Substitutions in a nanobody designed against a Catenulispora protein

The target is a pyridoxamine 5'-phosphate oxidase family protein from Catenulispora.

Target sequence: MTEDFAQIHLAPLLRVEAMYLLGDTGVGFVICAKEGMTTRRPGIHAVERGAVVILALMTAELEKQLDDELPVTYLVEAVDEATGAGWSVSVTGPVEIVVDPVLRAHYRRTLPGFESDRGVRVLRLIPRLVDGHRFHRISAAL

Starting nanobody, numbered sequentially rather than by an antibody scheme: DVQLQASGGGSVQAGGSLRLSCVASQNISSFFSLGWYRQVPGSQRERVALIQNDYKEYAGSVEGRFTISRDNAKNSIYLQMNNLKPEDSAVYYCRAFPDSAYWGQGTQVTVSS

Structure prediction before any mutation:
């Protein structure tokens, strides 16, 4: 077999690298479980004083997860479509809804928003577990 | 982890009042939110009151009857419970977000009809 195959090289990220890649603001996904399967819901986030603040579309599954005080995972990925290179970062930890109207208005004003506020909550996630990888295609054209 | 100890429970007739207290092992002014929860055996814990900064929010079943407050100088959180009903009978707990890992023993409230 003499065909050349592109290979994907994976490298783990240090916590500081993963948090840097989240950036000051960005777009990601809240990971929800539903009946033994996983779904993801869009979120718009900012990193502030070690916390990840997320504008998130709420679902019944996410509400139950918060009511049960279960940790929440937030995933951010970037892939360069042309090269297939990129990275993936997940942060997992305790989450609480921001209910203070002053804080909620502040975050909604300083973050890019969804077109509609319907079903959108502001979440504050404390990253206890930060996990990530960088991936890139290894050139076979040596 | 912060340690939170709830107290002030007891038995009271329907329509009566109780004031619960919760003392923290460290400065509560550093927490994002503080809350009171209750649990009847065999059921999930229910949050009945929450305070974030000065903003207060209540479960619908207790709104108008319960008041949460805090005293940062005493590292204490309070729950004033008025017009108590038999369905308010539960073990009550206090929590701090993000860092209260222990529920502790809580404090029993029993409301008789």
């Amino acid at each position: 077999m003499t065909e050349d195959f592109a290979q994907i090289h994976l490298a783990p990220l240090l916590r500081v690298e993963a948090m840097y890649l989240l950036g000051d603001t960005g777009v990601g996904f809240v990971i929800c479980a539903k009946e033994g399967m996983t779904t993801r819901r869009p979120g718009i986030h900012a990193v502030e004083r070690g916390a990840v603040v997320i504008l998130a579309l709420m679902t019944a599954e996410l509400e139950k997860q918060l009511d049960d005080e279960l940790p929440v995972t937030y995933l951010v990925e970037a892939v360069d479509e042309a090269t297939g290179a990129g990275w993936s970062v997940s942060v997992t930890g305790p989450v609480e809804i921001v209910v203070d109207p002053v804080l909620r208005a502040h975050y909604r004003r300083t973050l890019p928003g969804f077109e509609s506020d319907r079903g959108v909550r502001v979440l504050r996630l404390i990253p206890r577990l930060v996990d990530g990888h960088r991936f890139h295609r290894i050139s076979a054209a040596l | 982890d912060v340690q939170l100890q709830a107290s002030g429970g007891g038995s009271v007739q329907a329509g009566g009042s109780l004031r619960l207290s919760c003392v923290a092992s460290q400065n509560i002014s550093s927490f994002f939110s503080l809350g009171w929860y209750r649990q009847v055996p065999g059921s999930q814990r229910e949050r009945v009151a929450l305070i974030q900064n000065d903003y207060k929010e209540y479960a619908g079943s207790v709104e108008g009857r319960f008041t949460i407050s805090r005293d940062n100088a005493k590292n204490s959180i309070y729950l004033q419970m008025n017009n108590l009903k038999p369905e308010d009978s539960a073990v009550y707990y206090c929590r701090a977000f993000p860092d209260s890992a222990y529920w502790g023993q809580g404090t029993q409230v029993t409301v008789s009809s």

All structures and outcomes here are computed predictions about the interface, not measurements.

The first candidate is S33H+Q52F. In the starting binder, the initial reference, S33 hydrogen-bonds to target E96, and Q52 to the backbone of target I97, V99 and D100. Does this variant lose predicted affinity? Yes, a great deal. No reliable pose emerges. Bulky rings probably disrupt these hydrogen bonds, though neither substitution can be blamed alone.

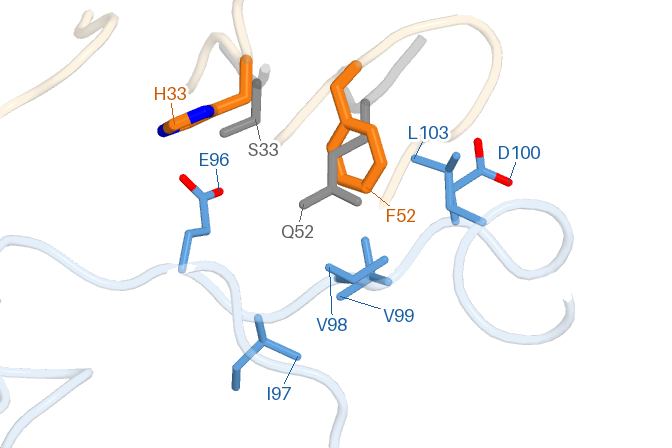
S33H+Q52F is overlaid on the earlier pose near target E96, I97, V99 and D100, with old side chains gray, new ones orange and target residues blue. Throughout, dashed lines are the polar contacts of just the one model drawn; the discussion ignores those that don't recur across predictions.

Binder Y55 rests against target V99, D100 and P101, while binder D99 forms a salt bridge with target R128. With Y55K+D99T, would the binder hold on more firmly? No, far less firmly, by prediction. Its placement becomes uncertain, perhaps through losing the ring, the charge pair or both.

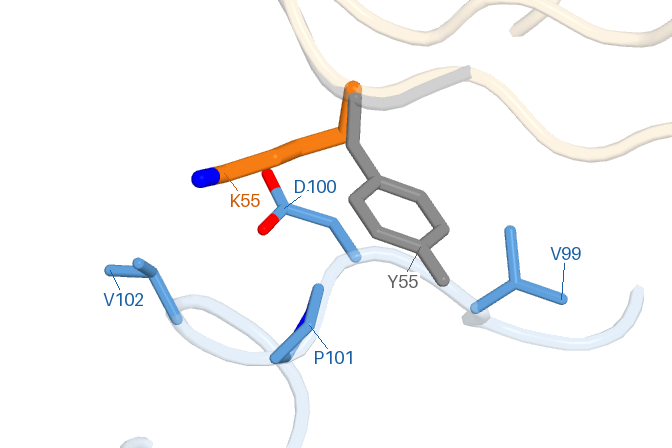
Y55K is overlaid on the earlier pose beside target V99, D100 and P101.

Binder S100 has no steady contact with the target. Might S100E make a weaker binder? Not weaker, just about equivalent in the model. The glutamate only grazes target R128, and a new hydrogen bond from binder Y37 to target E69 brings no evident benefit. The reference stays.

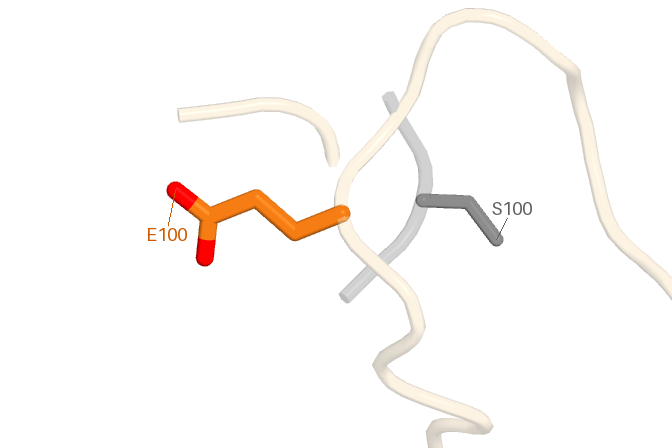
S100E is shown with the old binder laid onto the new pose and no target residue close enough to draw.

Binder F32 lies against target V98, L103 and R124. Is F32S worth making? Probably, yes: a gain in binding is predicted, and this becomes the reference. The serine hydrogen-bonds to target E96, and binder Y37 to target E69. These polar contacts may outweigh the lost packing.

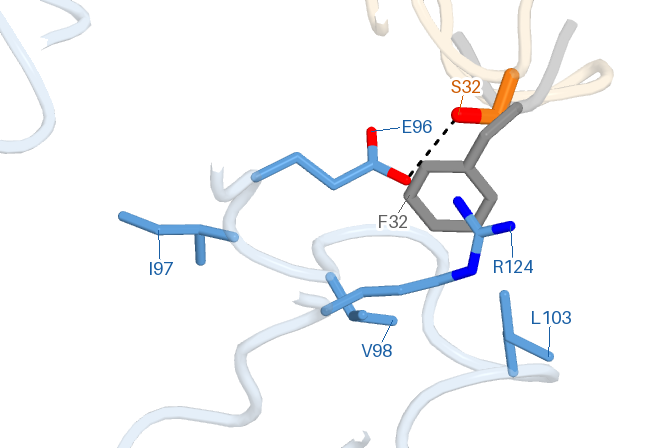
F32S is shown with target E96, V98, L103 and R124.

Binder Y55 still covers target V99 to P101, but binder D99 now only brushes target R128. Y55R+D99N: keep or toss? Toss; predicted binding worsens sharply. The model cannot place the binder with confidence. The tyrosine has more contact to lose, although this pair does not isolate it.

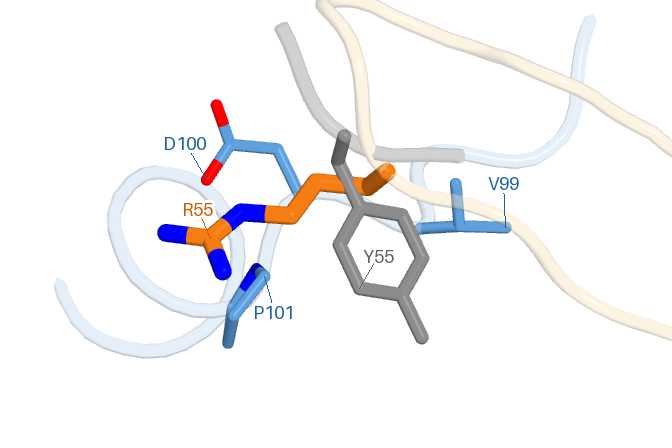
Y55R is shown with target V99, D100 and P101.

Binder Q52 now bonds to target E96 as well as the target backbone, and binder R95 forms a salt bridge with target E69. Does Q52V+R95H lose affinity? Yes, the computed loss is large. No dependable pose remains, plausibly because valine's side chain cannot hydrogen-bond and histidine is shorter than arginine and mostly uncharged.

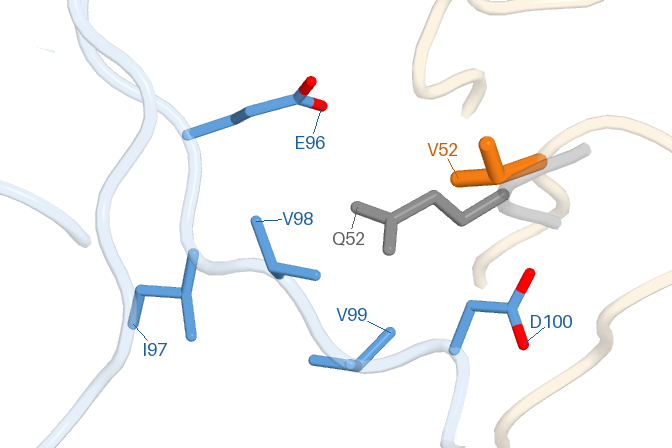
Q52V is overlaid on the earlier pose along target E96 to D100.

Binder S100 still lacks a steady partner. If the reference carried S100E, would it grip more firmly? No, it is expected to hold about as before, so serine stays. This time the glutamate makes a salt bridge with target R128, but the cost of drawing two charges away from water may cancel the benefit.

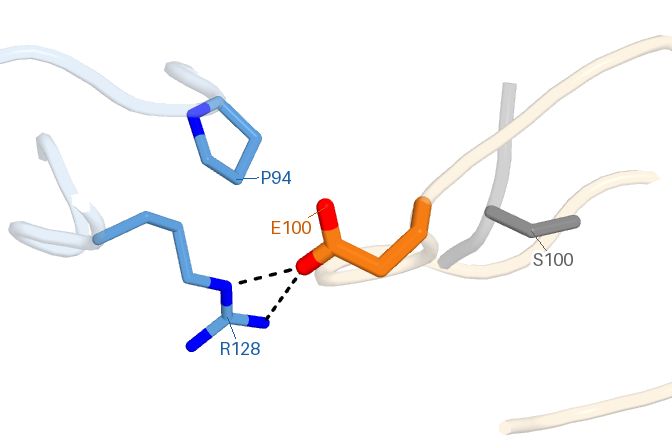
S100E is shown with target P94 and R128.

Binder S32 hydrogen-bonds to target E96. Could S32Y weaken binding? No, the prediction is about the same, and the reference stands. Tyrosine leans on target R124 and I126, apparently trading a hydrogen bond for packing of similar value.

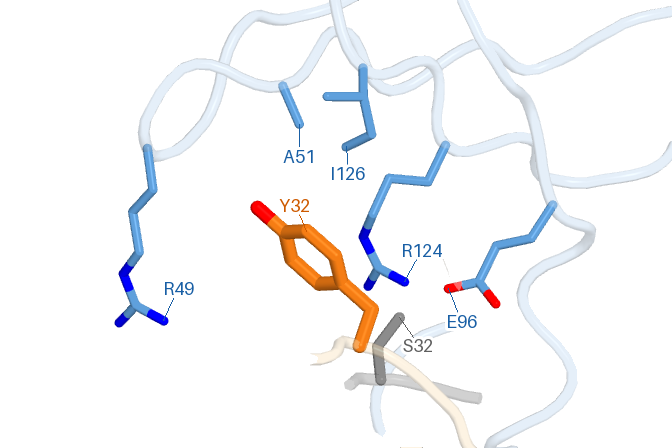
S32Y is shown with target E96, R124 and I126.

Binder A101 makes no consistent target contact. Is A101Y worthwhile here? Not for binding; little change is expected, and it is not adopted. Binder P98 gains contact with target P94, but the new ring only skims target P71, P94 and R128, probably too lightly to matter.

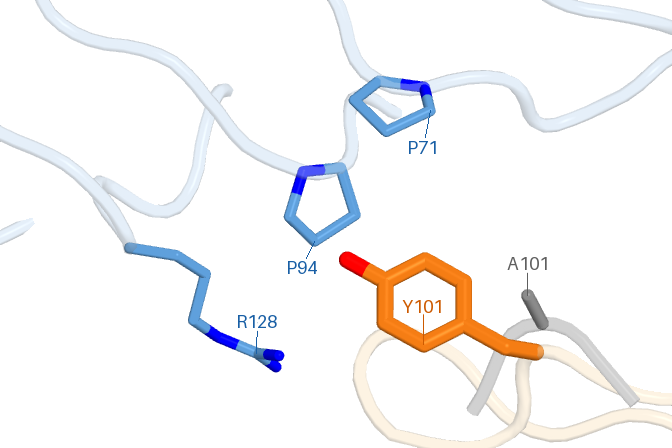
A101Y is shown with target P71, P94 and R128.

Y55E+R95L replaces the binder's ring over target V99 to P101 and its salt bridge to target E69. Keep or discard? Discard; modelled binding is far worse. No trustworthy pose is found. Placing an acid near target D100 and removing a positive partner for target E69 could each contribute.

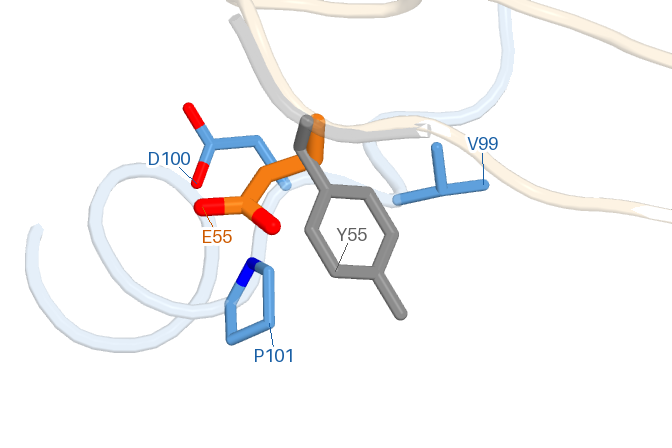
Y55E is overlaid on the earlier pose beside target V99, D100 and P101.

Binder F97 nestles among target P94, V95, E96 and I126. Does F97T cost affinity? Yes, a large loss is predicted. The binder has no well-defined placement, probably because small, polar threonine cannot cover this mostly nonpolar patch.

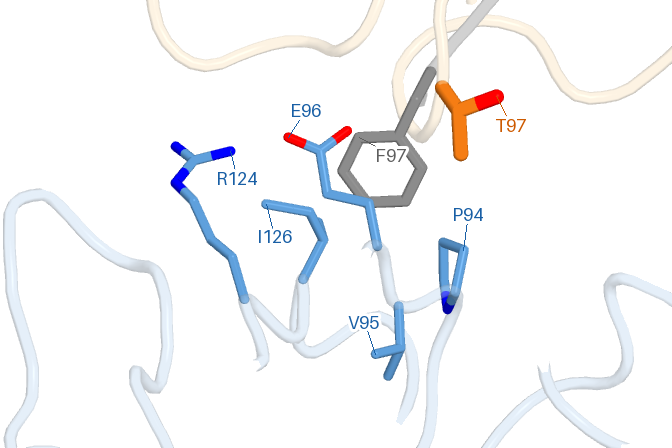
F97T is shown with target P94, V95, E96 and I126.

Binder S32 bonds to target E96, and binder P98 sits against target I126. Would S32F+P98R hold the target more firmly? Yes, more firmly in the model, and it becomes the reference. The restored phenylalanine contacts target E96, V98, L103 and R124, while the arginine scarcely reaches target I126. Binder R95 gains a salt bridge to target E96, binder S33 packs against that same glutamate, and binder S100 bonds to target R128. Binder Y37 and Q52 lose their hydrogen bonds to target E69 and E96, respectively.

This candidate differs from the start only by P98R, which suggests that substitution helps. The arginine's own contacts do not explain why, but removing proline may let the CDR3 loop settle differently.

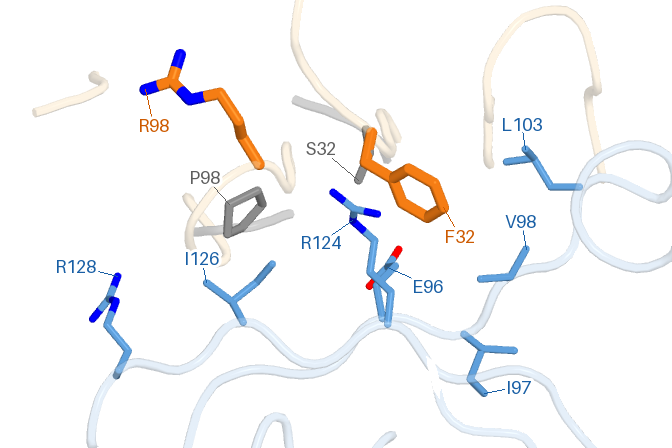
S32F+P98R is shown with target E96, V98, L103, R124 and I126.

Binder Y55 remains against target V99, D100 and P101. Might Y55D make a weaker binder? Yes, it is predicted to be weaker and is dropped. The aspartate touches target D100 and P101, putting two negative charges close together, and binder Q52 and N53 lose their bonds to target D100. Repulsion is a likely cause, and new salt bridges from binder R47 to target E63 and D67 do not compensate.

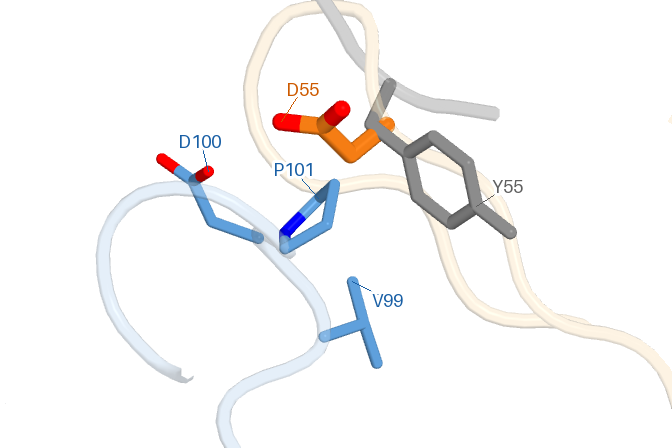
Y55D is shown with target V99, D100 and P101.

Binder F97 covers target P94, V95, E96 and I126. Is F97L worth making? Probably not; binding is predicted to fall steeply. Leucine keeps the other partners but misses target V95, and binder F32 loses contact with target E96 and V98. Alongside the threonine result, this suggests the site needs the ring's size and shape as well as its nonpolar character.

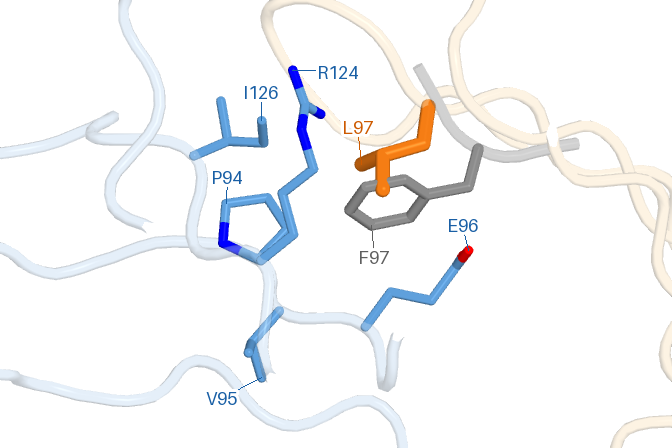
F97L is shown with target P94, V95, E96 and I126.

Y55E alone replaces the binder's tyrosine on target V99, D100 and P101. Keep or toss? Toss; computed binding worsens greatly. Glutamate touches the same residues, so contacts alone do not explain the drop. It probably offers poorer packing and an unwelcome charge beside target D100.

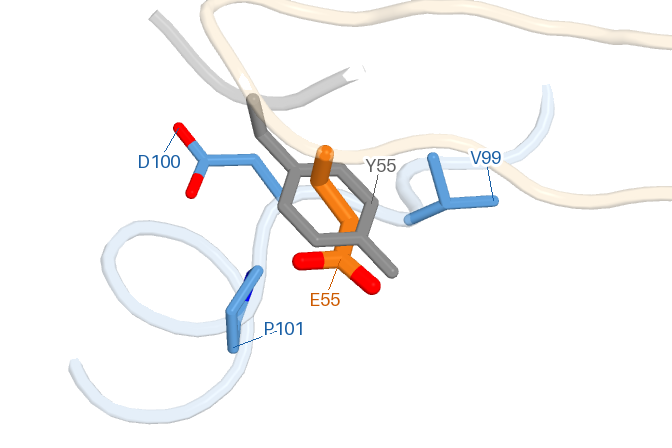
Y55E is shown with target V99, D100 and P101.

Binder Q52 hydrogen-bonds to the backbone of target I97, V99 and D100. Does the Q52K variant lose affinity? Yes, heavily, according to the prediction. No convincing pose results. Glutamine's amide both donates and accepts hydrogen bonds, whereas lysine's amine only donates, a likely mismatch for this backbone.

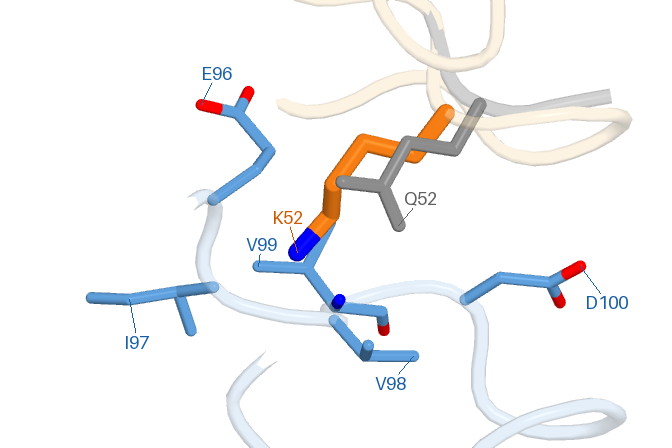
Q52K is overlaid on the earlier pose along target E96 to D100.

In the current reference, binder A101 lightly touches target E69. With A101Y, would the binder hold on more firmly? Yes, a firmer hold is predicted, and this becomes the reference. Tyrosine packs against target E69 and P94 and hydrogen-bonds to the backbone of target V95. The same substitution is neutral before S32F+P98R, so that pair may position the loop where the ring can engage.

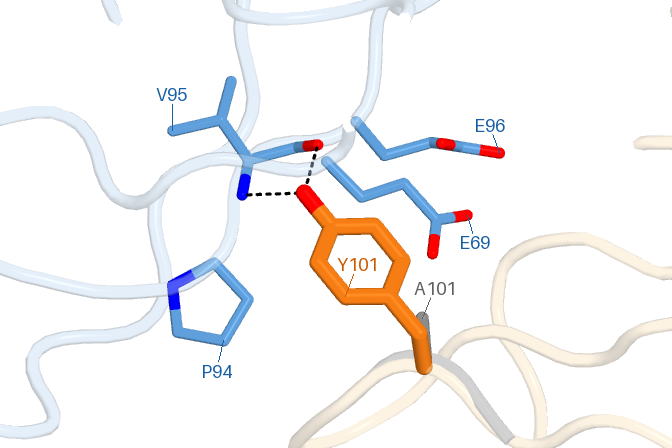
A101Y is shown with target E69, P94, V95 and E96.

Binder N53 hydrogen-bonds to target D100. Could N53G make the binder weaker? Not weaker, just about equivalent by prediction, so the reference stays. Glycine makes no lasting contact, suggesting that this hydrogen bond contributes little.

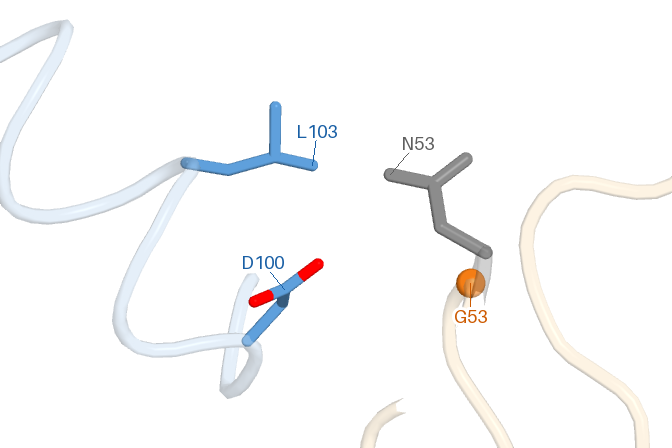
N53G is shown with target D100 and L103.

The best design overall is the starting nanobody with P98R+A101Y, position 32 having returned to phenylalanine. It is predicted to bind far better than the start, and its interface is modelled with confidence.

Final sequence: DVQLQASGGGSVQAGGSLRLSCVASQNISSFFSLGWYRQVPGSQRERVALIQNDYKEYAGSVEGRFTISRDNAKNSIYLQMNNLKPEDSAVYYCRAFRDSYYWGQGTQVTVSS

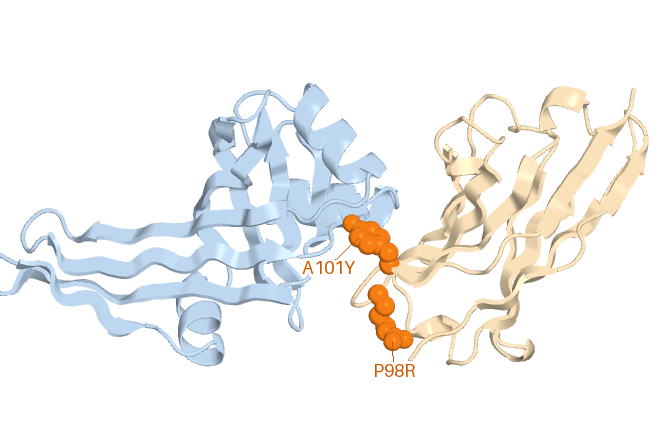
The whole final complex shows the target in pale blue, the binder in pale orange and side chains that differ from the start as orange spheres.

The predictions favor a binder that follows the target from P94 to P101 with aromatic packing and backbone hydrogen bonds. Binder F97, Q52 and Y55 appear to carry the interface: a phenyl ring for the patch around target V95 and I126, an amide for the target backbone, and a tyrosine over target V99 to P101. The models also favor tyrosine at binder 101 when F32 and R98 are present. Binder R95, paired with target E69 and E96, and the small, polar binder S33 look worth keeping, though neither is tested alone.

Binder position 32 accepts serine or an aromatic ring, while N53G and S100E make little predicted difference. The predictions argue against smaller side chains at binder 97, replacing the amide at binder 52, and acids at binder 55 beside target D100. Positive charges at binder 55 also fare poorly, although they appear only alongside a second substitution.